Designing a minibinder against a Pseudoxanthomonas response regulator

The target is a response regulator from Pseudoxanthomonas: MTRILLVEDEADLLAMVSEALDLHGMAVTEAQTGEKAIEILRREPPFDIVISDIAMPGSASGIDVAREVAERHPAVRVILTSGHPLSHFPPLPKRISFLPKPYRVKQLIDLLSSKG

The starting binder is: MSEREREKKAKLDELEMKIKKIPKKDREDAANIMLKLSAEKMDLSDEEFDRRLKEFAELLDRLEAEGKQ

In silico complex, binder last:
């Protein structure tokens, strides 16, 4: 079972995407902030994939989450989502996939399944 | 977060509870509509956002009713 950390500051969106992933047979752990995500990454066994919005309120962005993943477990895949194009951001760490918003659940599932 | 953004987010949050009442087979399609509305909420006029929200709420009510038959 693929273990996913899903990081999204909009609680409604977090719950809905999490349920859609669960219905596709994935085990999802939720975080509403980058800070919470980093706390989870430090406490939990490695996830297979981390999915995070880039722009979140608080002190830790999705880029900070991606850096934490790269430091602790560099083989773990990270998917960053944003309403801004990829060129808007500084160079990203390795193993980052970028998924622009709005996306469809099928696009996300296909991305997750492409290299399992 | 602006007051306008907070109001639109609150309206979307109200629909989350309706989504939990529809059949599981319909929740992915509902998630896609919500993903689009959430991404576009500040780009849409208030009138267009409210119209799409109303249409979505009506769809959710219909799907809930169909799941109980």
């Amino acid at each position: 079972m693929t273990r996913i950390l899903l990081v999204e500051d909009e609680a409604d969106l977090l719950a809905m995407v999490s349920e859609a992933l669960d219905l596709h047979g994935m085990a999802v752990t939720e975080a509403q902030t980058g800070e919470k995500a980093i706390e989870i990454l430090r406490r939990e066994p490695p996830f297979d994939i981390v999915i995070s919005d880039i722009a979140m309120p608080g002190s830790a962005s999705g880029i900070d989450v991606a850096r934490e993943v790269a430091e602790r477990h560099p083989a773990v895949r990270v998917i960053l989502t944003s309403g801004h194009p990829l060129s808007h951001f500084p160079p990203l760490p390795k193993r980052i996939s970028f998924l622009p918003k709005p996306y469809r659940v099928k696009q996300l599932i296909d991305l997750l399944s492409s290299k399992g | 977060m602006s007051e306008r953004e907070r109001e639109k987010k609150a309206k979307l949050d109200e629909l989350e509870m309706k989504i939990k009442k529809i059949p599981k087979k319909d929740r992915e399609d509902a998630a896609n509509i919500m993903l689009k509305l959430s991404a576009e909420k500040m780009d849409l006029s208030d009138e267009e956002f409210d119209r799409r929200l109303k249409e979505f709420a009506e769809l959710l009510d219909r799907l809930e009713a169909e799941g109980k038959q």

All structures and effects here are computed rather than measured, with each design judged by a score for its predicted interface.

What happens when E28Q and N32Y are made together? In the binder's second helix, Glu28 hydrogen-bonds to target His24 and touches Val105, while Asn32 lies against target Arg104 and hydrogen-bonds to the backbone of Val105.

Result: Predicted affinity decreases sharply, and the starting design remains the incumbent, the best so far. No reliable bound arrangement emerges, and this pair alone cannot show which change is responsible.

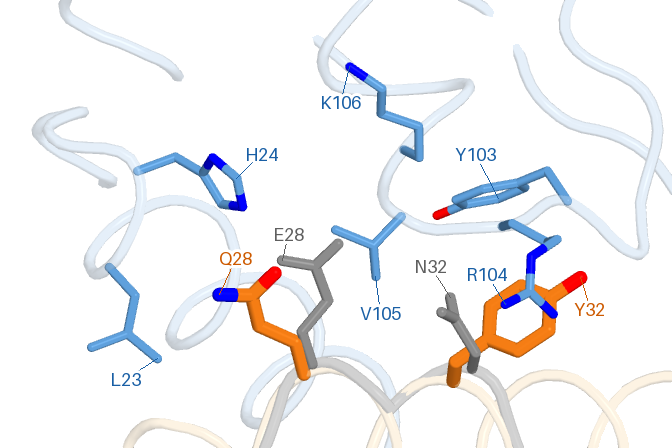
E28Q and N32Y overlaid on the earlier pose, with old side chains gray, new ones orange, and target Leu23, His24 and Tyr103 through Lys106 blue. These views use one predicted model apiece and draw its polar contacts as dashes; only those that persist from model to model count as bonds in the text.

How does M34H fare? Binder Met34, also in the second helix, rests against target Met16.

Result: Computed binding goes far down, and the binder cannot be placed with confidence. A polar imidazole is probably a poor partner for the greasy methionine.

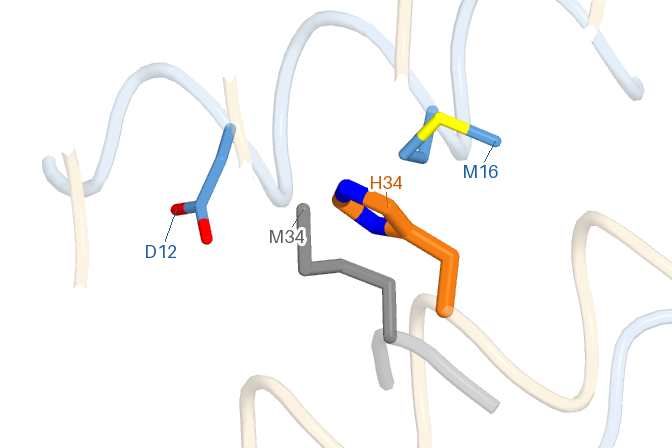
M34H beside target Asp12 and Met16.

What about A31M with N32R? Binder Ala31 touches target Met16, and binder Asn32 meets target Arg104 and Val105.

Result: The pair is predicted to be very damaging, leaving the complex uncertain. Methionine may crowd a space suited to alanine, and arginine may repel target Arg104, but the effects cannot be separated.

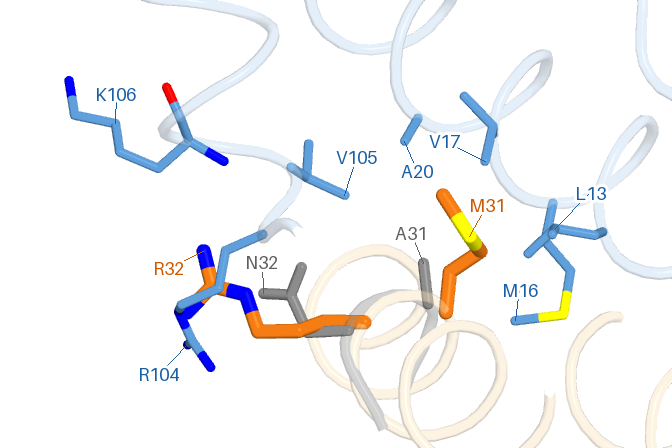
A31M and N32R overlaid on the earlier pose, near target Met16, Ala20, Arg104 and Val105.

What does N32Y do alone? It replaces the small binder amide that bonds to the backbone of target Val105.

Result: Predicted binding is greatly reduced, with no dependable pose. Tyrosine is therefore harmful even without E28Q, perhaps because its ring cannot fit so near the target's backbone.

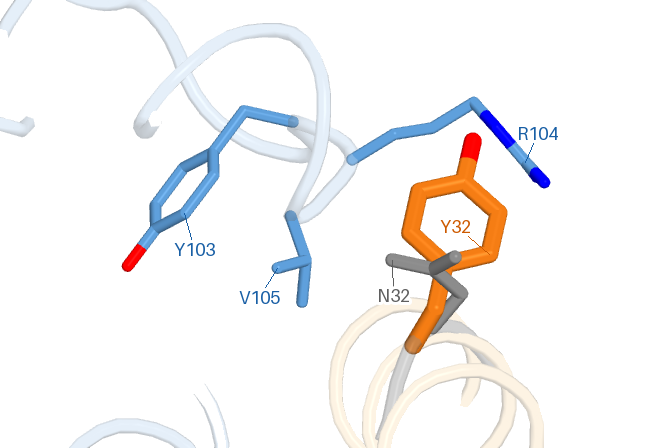
N32Y overlaid on the earlier pose, near target Tyr103, Arg104 and Val105.

How does N32S compare? Serine offers a short polar side chain where binder Asn32 meets target Arg104 and Val105.

Result: This design is far inferior by the score, and its placement is unresolved. Serine may be too short to make the backbone hydrogen bond, suggesting that polarity needs a matching reach.

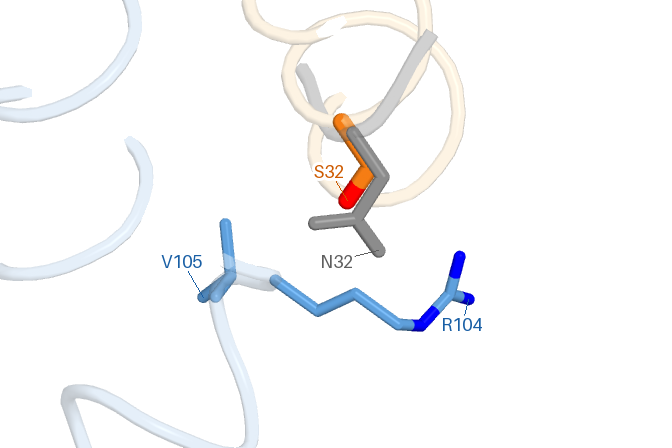
N32S overlaid on the earlier pose, beside target Arg104 and Val105.

What follows from S38R? Binder Ser38, further along the second helix, hydrogen-bonds to target Glu10.

Result: Predicted affinity decreases steeply, and there are no trustworthy contacts to inspect. Although arginine complements the acidic neighborhood in charge, it may be too bulky for the space serine occupies.

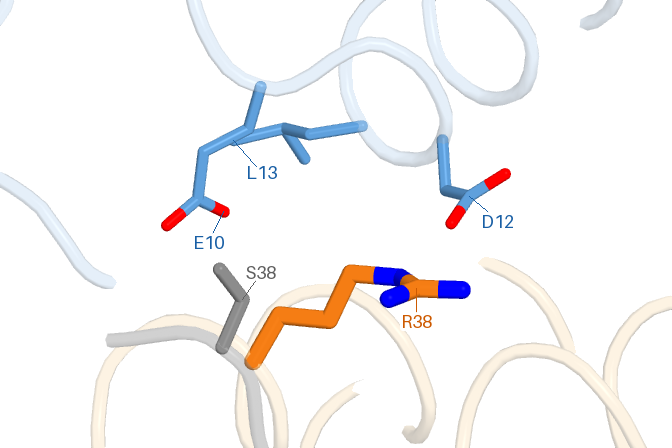
S38R near target Glu10, Asp12 and Leu13.

What is the effect of I19L? Ile19, in the binder's first helix, leans on target Met16.

Result: Computed binding goes down heavily, and no convincing complex forms. Leucine matches isoleucine in size and hydrophobicity, so the position of the branch may matter, though the contacts do not explain so large a loss.

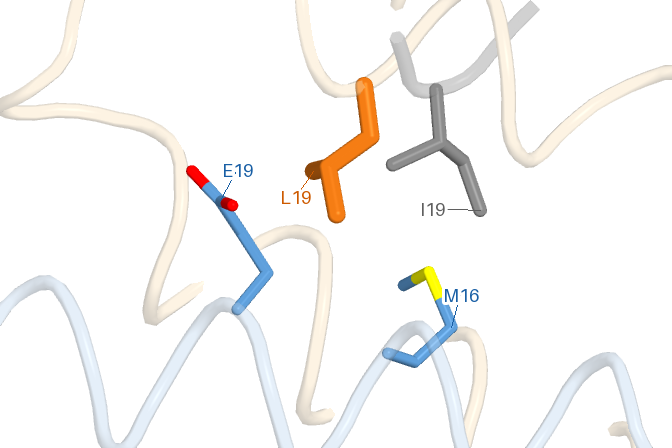
I19L beside target Met16 and Glu19.

How does the interface respond to L35S? Binder Leu35, in the second helix, sits among target Leu13, Val17 and Tyr103.

Result: The change is predicted to be severely damaging, with no settled pose. Serine probably leaves this hydrophobic patch uncovered and puts a hydroxyl among poor partners.

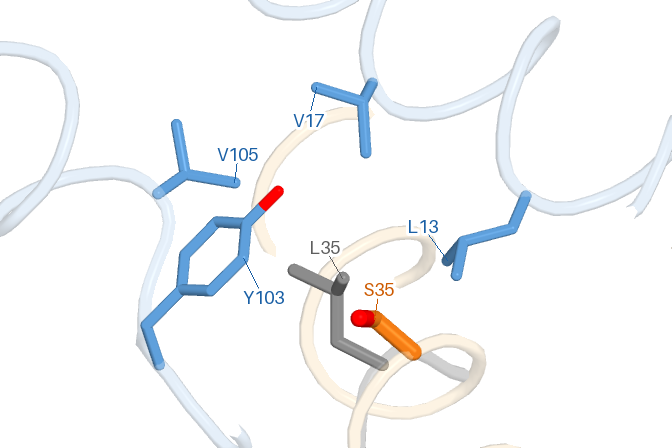
L35S overlaid on the earlier pose, near target Leu13, Val17, Tyr103 and Val105.

What do N32D and L59I do together? Binder Asn32 contacts target Arg104 and Val105, whereas Leu59, in the binder's third helix, has no consistent target contact.

Result: Predicted binding is essentially unchanged, and neither change is kept. Binder Asp32 preserves both contacts and adds a salt bridge to target Arg104, binder Ile59 still has no steady partner, and binder Ser38 now touches target Leu13. Aspartate resembles asparagine in shape, unlike serine or tyrosine, which suggests that geometry governs position 32.

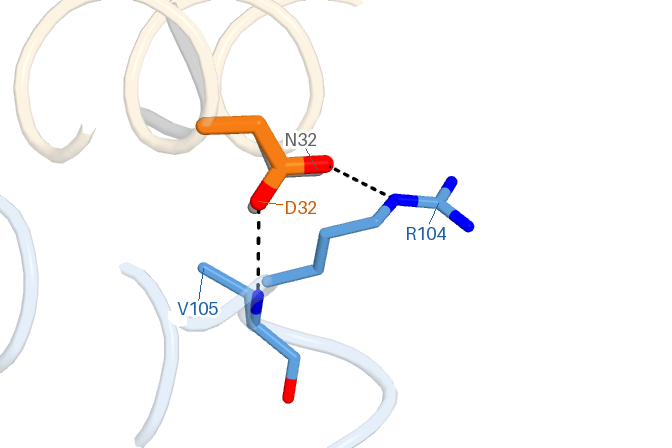
N32D beside target Arg104 and Val105.

What about E28D? It keeps the charge but shortens binder Glu28, which reaches target His24 and Val105.

Result: Predicted affinity decreases greatly, and the binding arrangement becomes uncertain. Aspartate may fall short of these partners, and it is also less favorable in a helix.

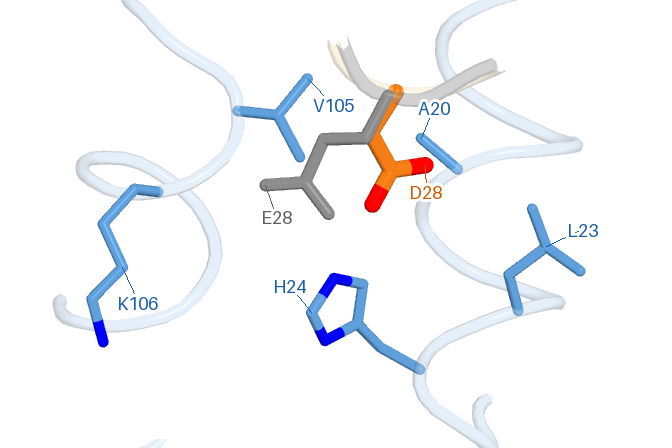
E28D overlaid on the earlier pose, near target Leu23, His24, Val105 and Lys106.

How do D13H and R27F fare as a pair? Binder Asp13, in the first helix, lies against the similarly charged target Asp12. Binder Arg27, in the second, forms a salt bridge with target Glu19.

Result: Computed binding goes far up, and this design becomes the incumbent. Binder His13 hydrogen-bonds to target Asp12, and binder Phe27 covers target Met16 and Glu19. Elsewhere, binder Ile19 and Met34 gain contact with target Asp12, and binder Lys24 with target Glu19, while binder Leu35 loses target Val17 and binder Lys41 loses its salt bridge to target Glu10. Relief of charge repulsion and added hydrophobic packing are both plausible causes, but neither change can be credited alone.

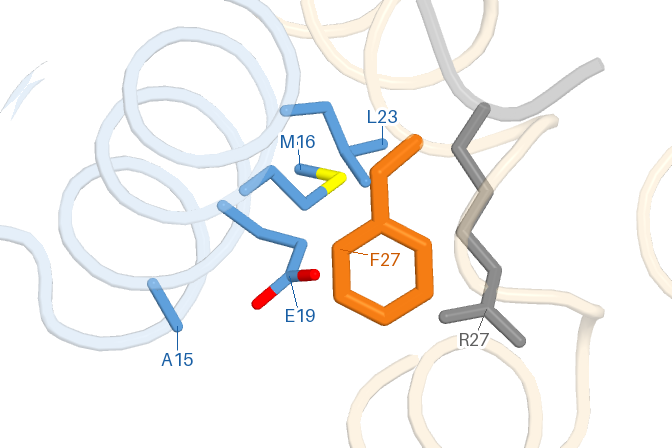
R27F near target Ala15, Met16, Glu19 and Leu23.

With His13 and Phe27 in place, what does M42K do? Binder Met42, in the second helix, makes no persistent contact with the target.

Result: Predicted binding is reduced, so methionine stays. Binder Lys42 has no steady partner either, but contacts shift elsewhere. Binder Lys9 loses target Asp9 and Glu10, and binder His13 loses its hydrogen bond, while binder Phe27, Ser38 and Lys41 pick up target Leu23, Leu13 and Glu10, respectively. The effect seems indirect, perhaps a change in how the helices sit.

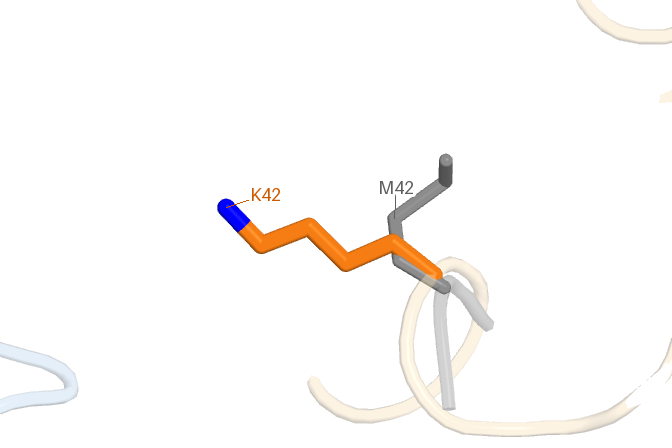
M42K with the old binder overlaid on the new pose, and no target residue near enough to draw.

What happens with I19R and L35S together? In the incumbent, binder Ile19 touches target Asp12 and Met16, and binder Leu35 touches target Leu13 and Tyr103.

Result: The design is far inferior by the score and has no reliable placement. L35S was already very damaging in the starting binder and could account for this, so the effect of Arg19 remains unknown.

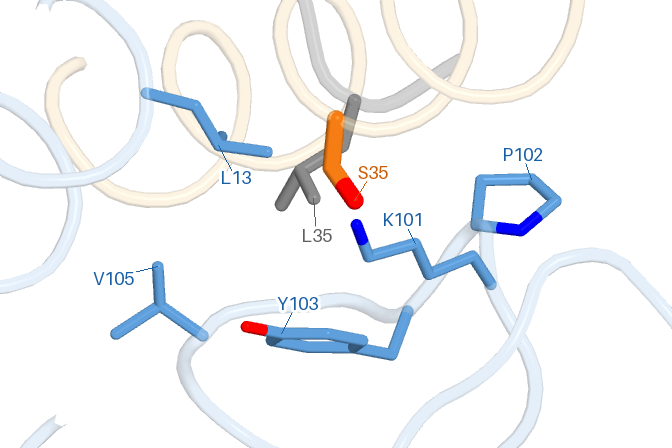
L35S near target Leu13, Pro102, Tyr103 and Val105.

How does K9H compare with the incumbent? Binder Lys9, in the first helix, forms a salt bridge with target Asp9 and lies against Glu10.

Result: Predicted affinity decreases, and lysine is retained. Binder His9 still touches target Glu10 but lacks the salt bridge. A shorter, mostly neutral side chain probably serves this acidic patch less well.

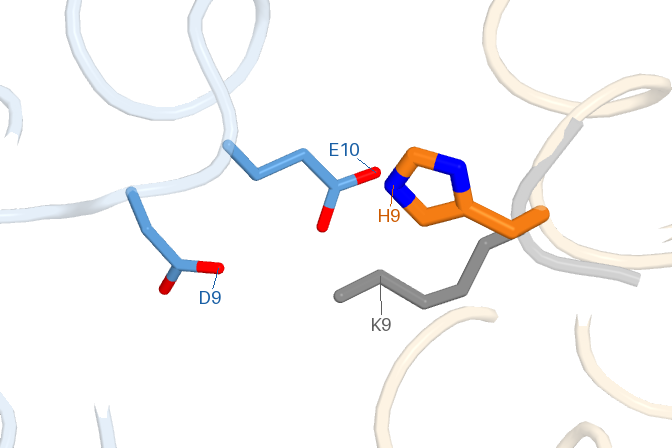
K9H beside target Asp9 and Glu10.

What does F27L do? The ring of binder Phe27 rests on target Met16 and Glu19.

Result: The change is predicted to be tolerated, without displacing the incumbent. Binder Leu27 touches target Glu19 and Leu23. Among other shifts, binder Glu28 regains its hydrogen bond to target His24, while binder Ile19 and Met34 lose target Asp12. The gains and losses may roughly cancel.

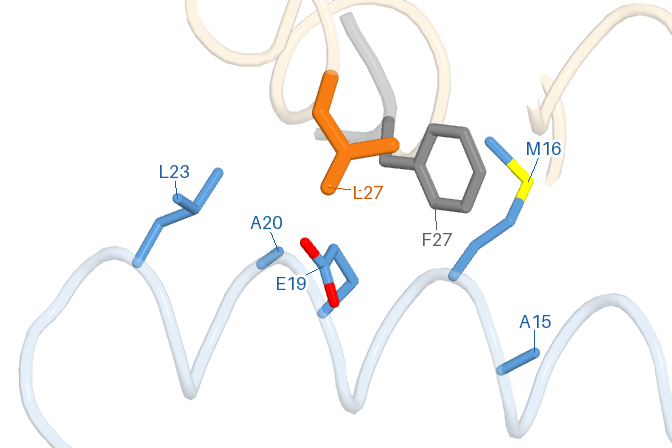
F27L near target Met16, Glu19, Ala20 and Leu23.

And what of F27Y? It adds a hydroxyl to the binder ring that covers target Met16 and Glu19.

Result: Predicted binding is about unchanged, so Phe27 stays. Binder Tyr27 keeps both partners, although binder Met34 loses contact with target Asp12. Position 27 appears to accept several sizeable side chains with a nonpolar surface.

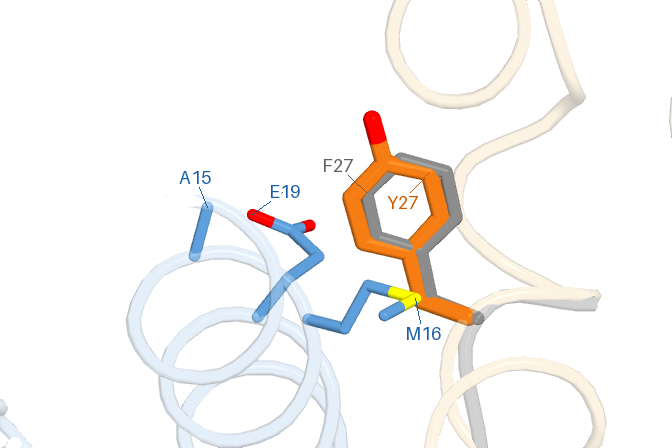
F27Y beside target Ala15, Met16 and Glu19.

What is the effect of M34F? In the incumbent, binder Met34 lies against target Asp12 and Met16.

Result: Predicted affinity increases greatly, making this the new incumbent. Binder Phe34 keeps both partners and also reaches target Leu13. Binder His13, Glu16 and Phe27 add packing against target Asp12, Met16 and Ala20, respectively, though some contacts go, including the salt bridge from binder Lys9 to target Asp9. The broad nonpolar ring probably fills the surface between target Leu13 and Met16 more fully. Histidine fared badly here in the starting binder, so a ring alone seems insufficient.

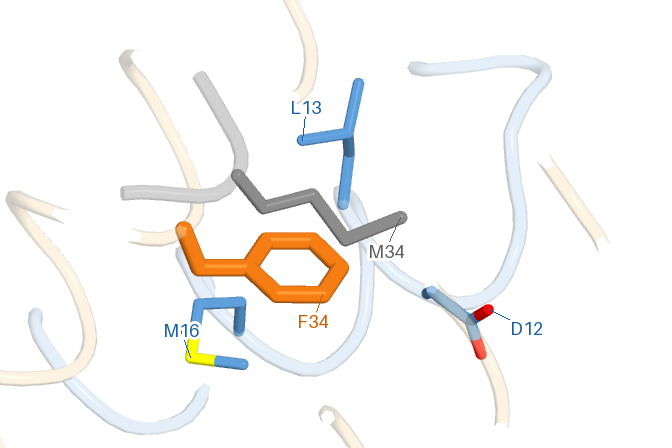
M34F beside target Asp12, Leu13 and Met16.

With Phe34 carried forward, how does E16H fare? Binder Glu16, in the first helix, touches target Met16 and Asp12, with its negative charge near that of the aspartate.

Result: Predicted binding is improved, and the change joins the incumbent. Binder His16 keeps both contacts and hydrogen-bonds to target Asp12. The likely benefit is the exchange of a repelling acid for a hydrogen-bond partner.

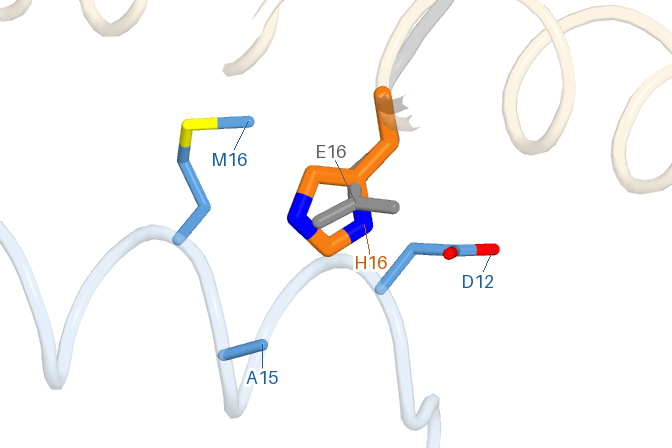
E16H near target Asp12, Ala15 and Met16.

What happens with L35F? In the incumbent, binder Leu35 only grazes target Leu13, Val17, Pro102, Tyr103 and Val105.

Result: Computed binding stays about level, and leucine is kept. Binder Phe35 settles against target Leu13, Met16, Val17 and Tyr103, and binder Glu28 adds packing on target His24. The fuller contact brings no clear gain, which suggests that leucine already supplies enough of the hydrophobic bulk that serine lacks.

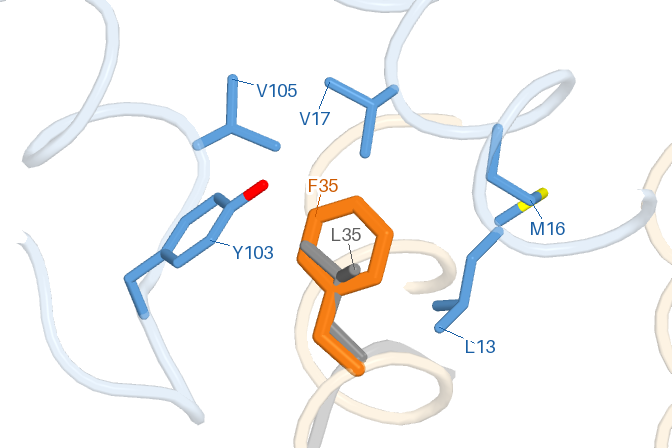
L35F among target Leu13, Met16, Val17, Tyr103 and Val105.

The best design overall, far superior to the start by the score, carries D13H, E16H, R27F and M34F: MSEREREKKAKLHELHMKIKKIPKKDFEDAANIFLKLSAEKMDLSDEEFDRRLKEFAELLDRLEAEGKQ

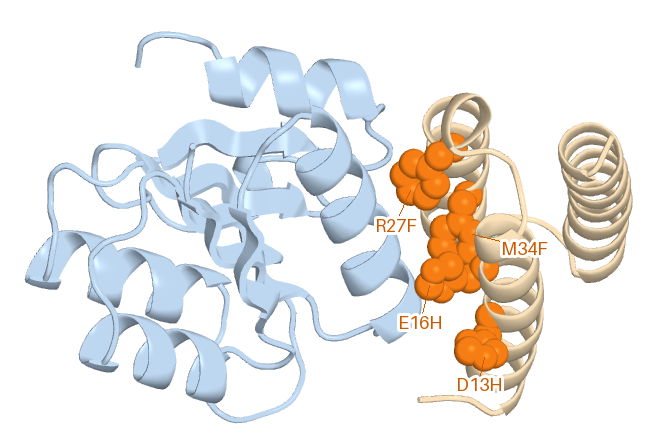
The whole final complex, with the target pale blue, the binder pale orange and the side chains that differ from the start as orange spheres.

The predictions favor a binder that surrounds target Met16 and neighboring Leu13 with well-fitted nonpolar side chains. Binder Ile19, Phe27, Ala31 and Phe34 do this work, with the clearest single gain coming from phenylalanine at 34. Position 27 also accepts leucine or tyrosine, and position 35 takes leucine or phenylalanine, but position 19 prefers isoleucine even to leucine.

Along the target's acidic patch of Asp9, Glu10 and Asp12, the predictions favor hydrogen-bond donors and suitably placed positive charge. That means lysine at binder position 9 and histidine in place of an acid at 16, and probably at 13, which was changed only alongside 27. Toward target His24, Arg104 and Val105, they favor the reach of glutamate at binder position 28 and the shape of asparagine or aspartate at 32.

By the same predictions, a binder should avoid acids facing target Asp12, histidine at 34, serine at 35, a shortened side chain at 28, and much smaller or larger ones at 32. Positive charge also needs care, since arginine at 38 and lysine at 42 both reduce computed binding.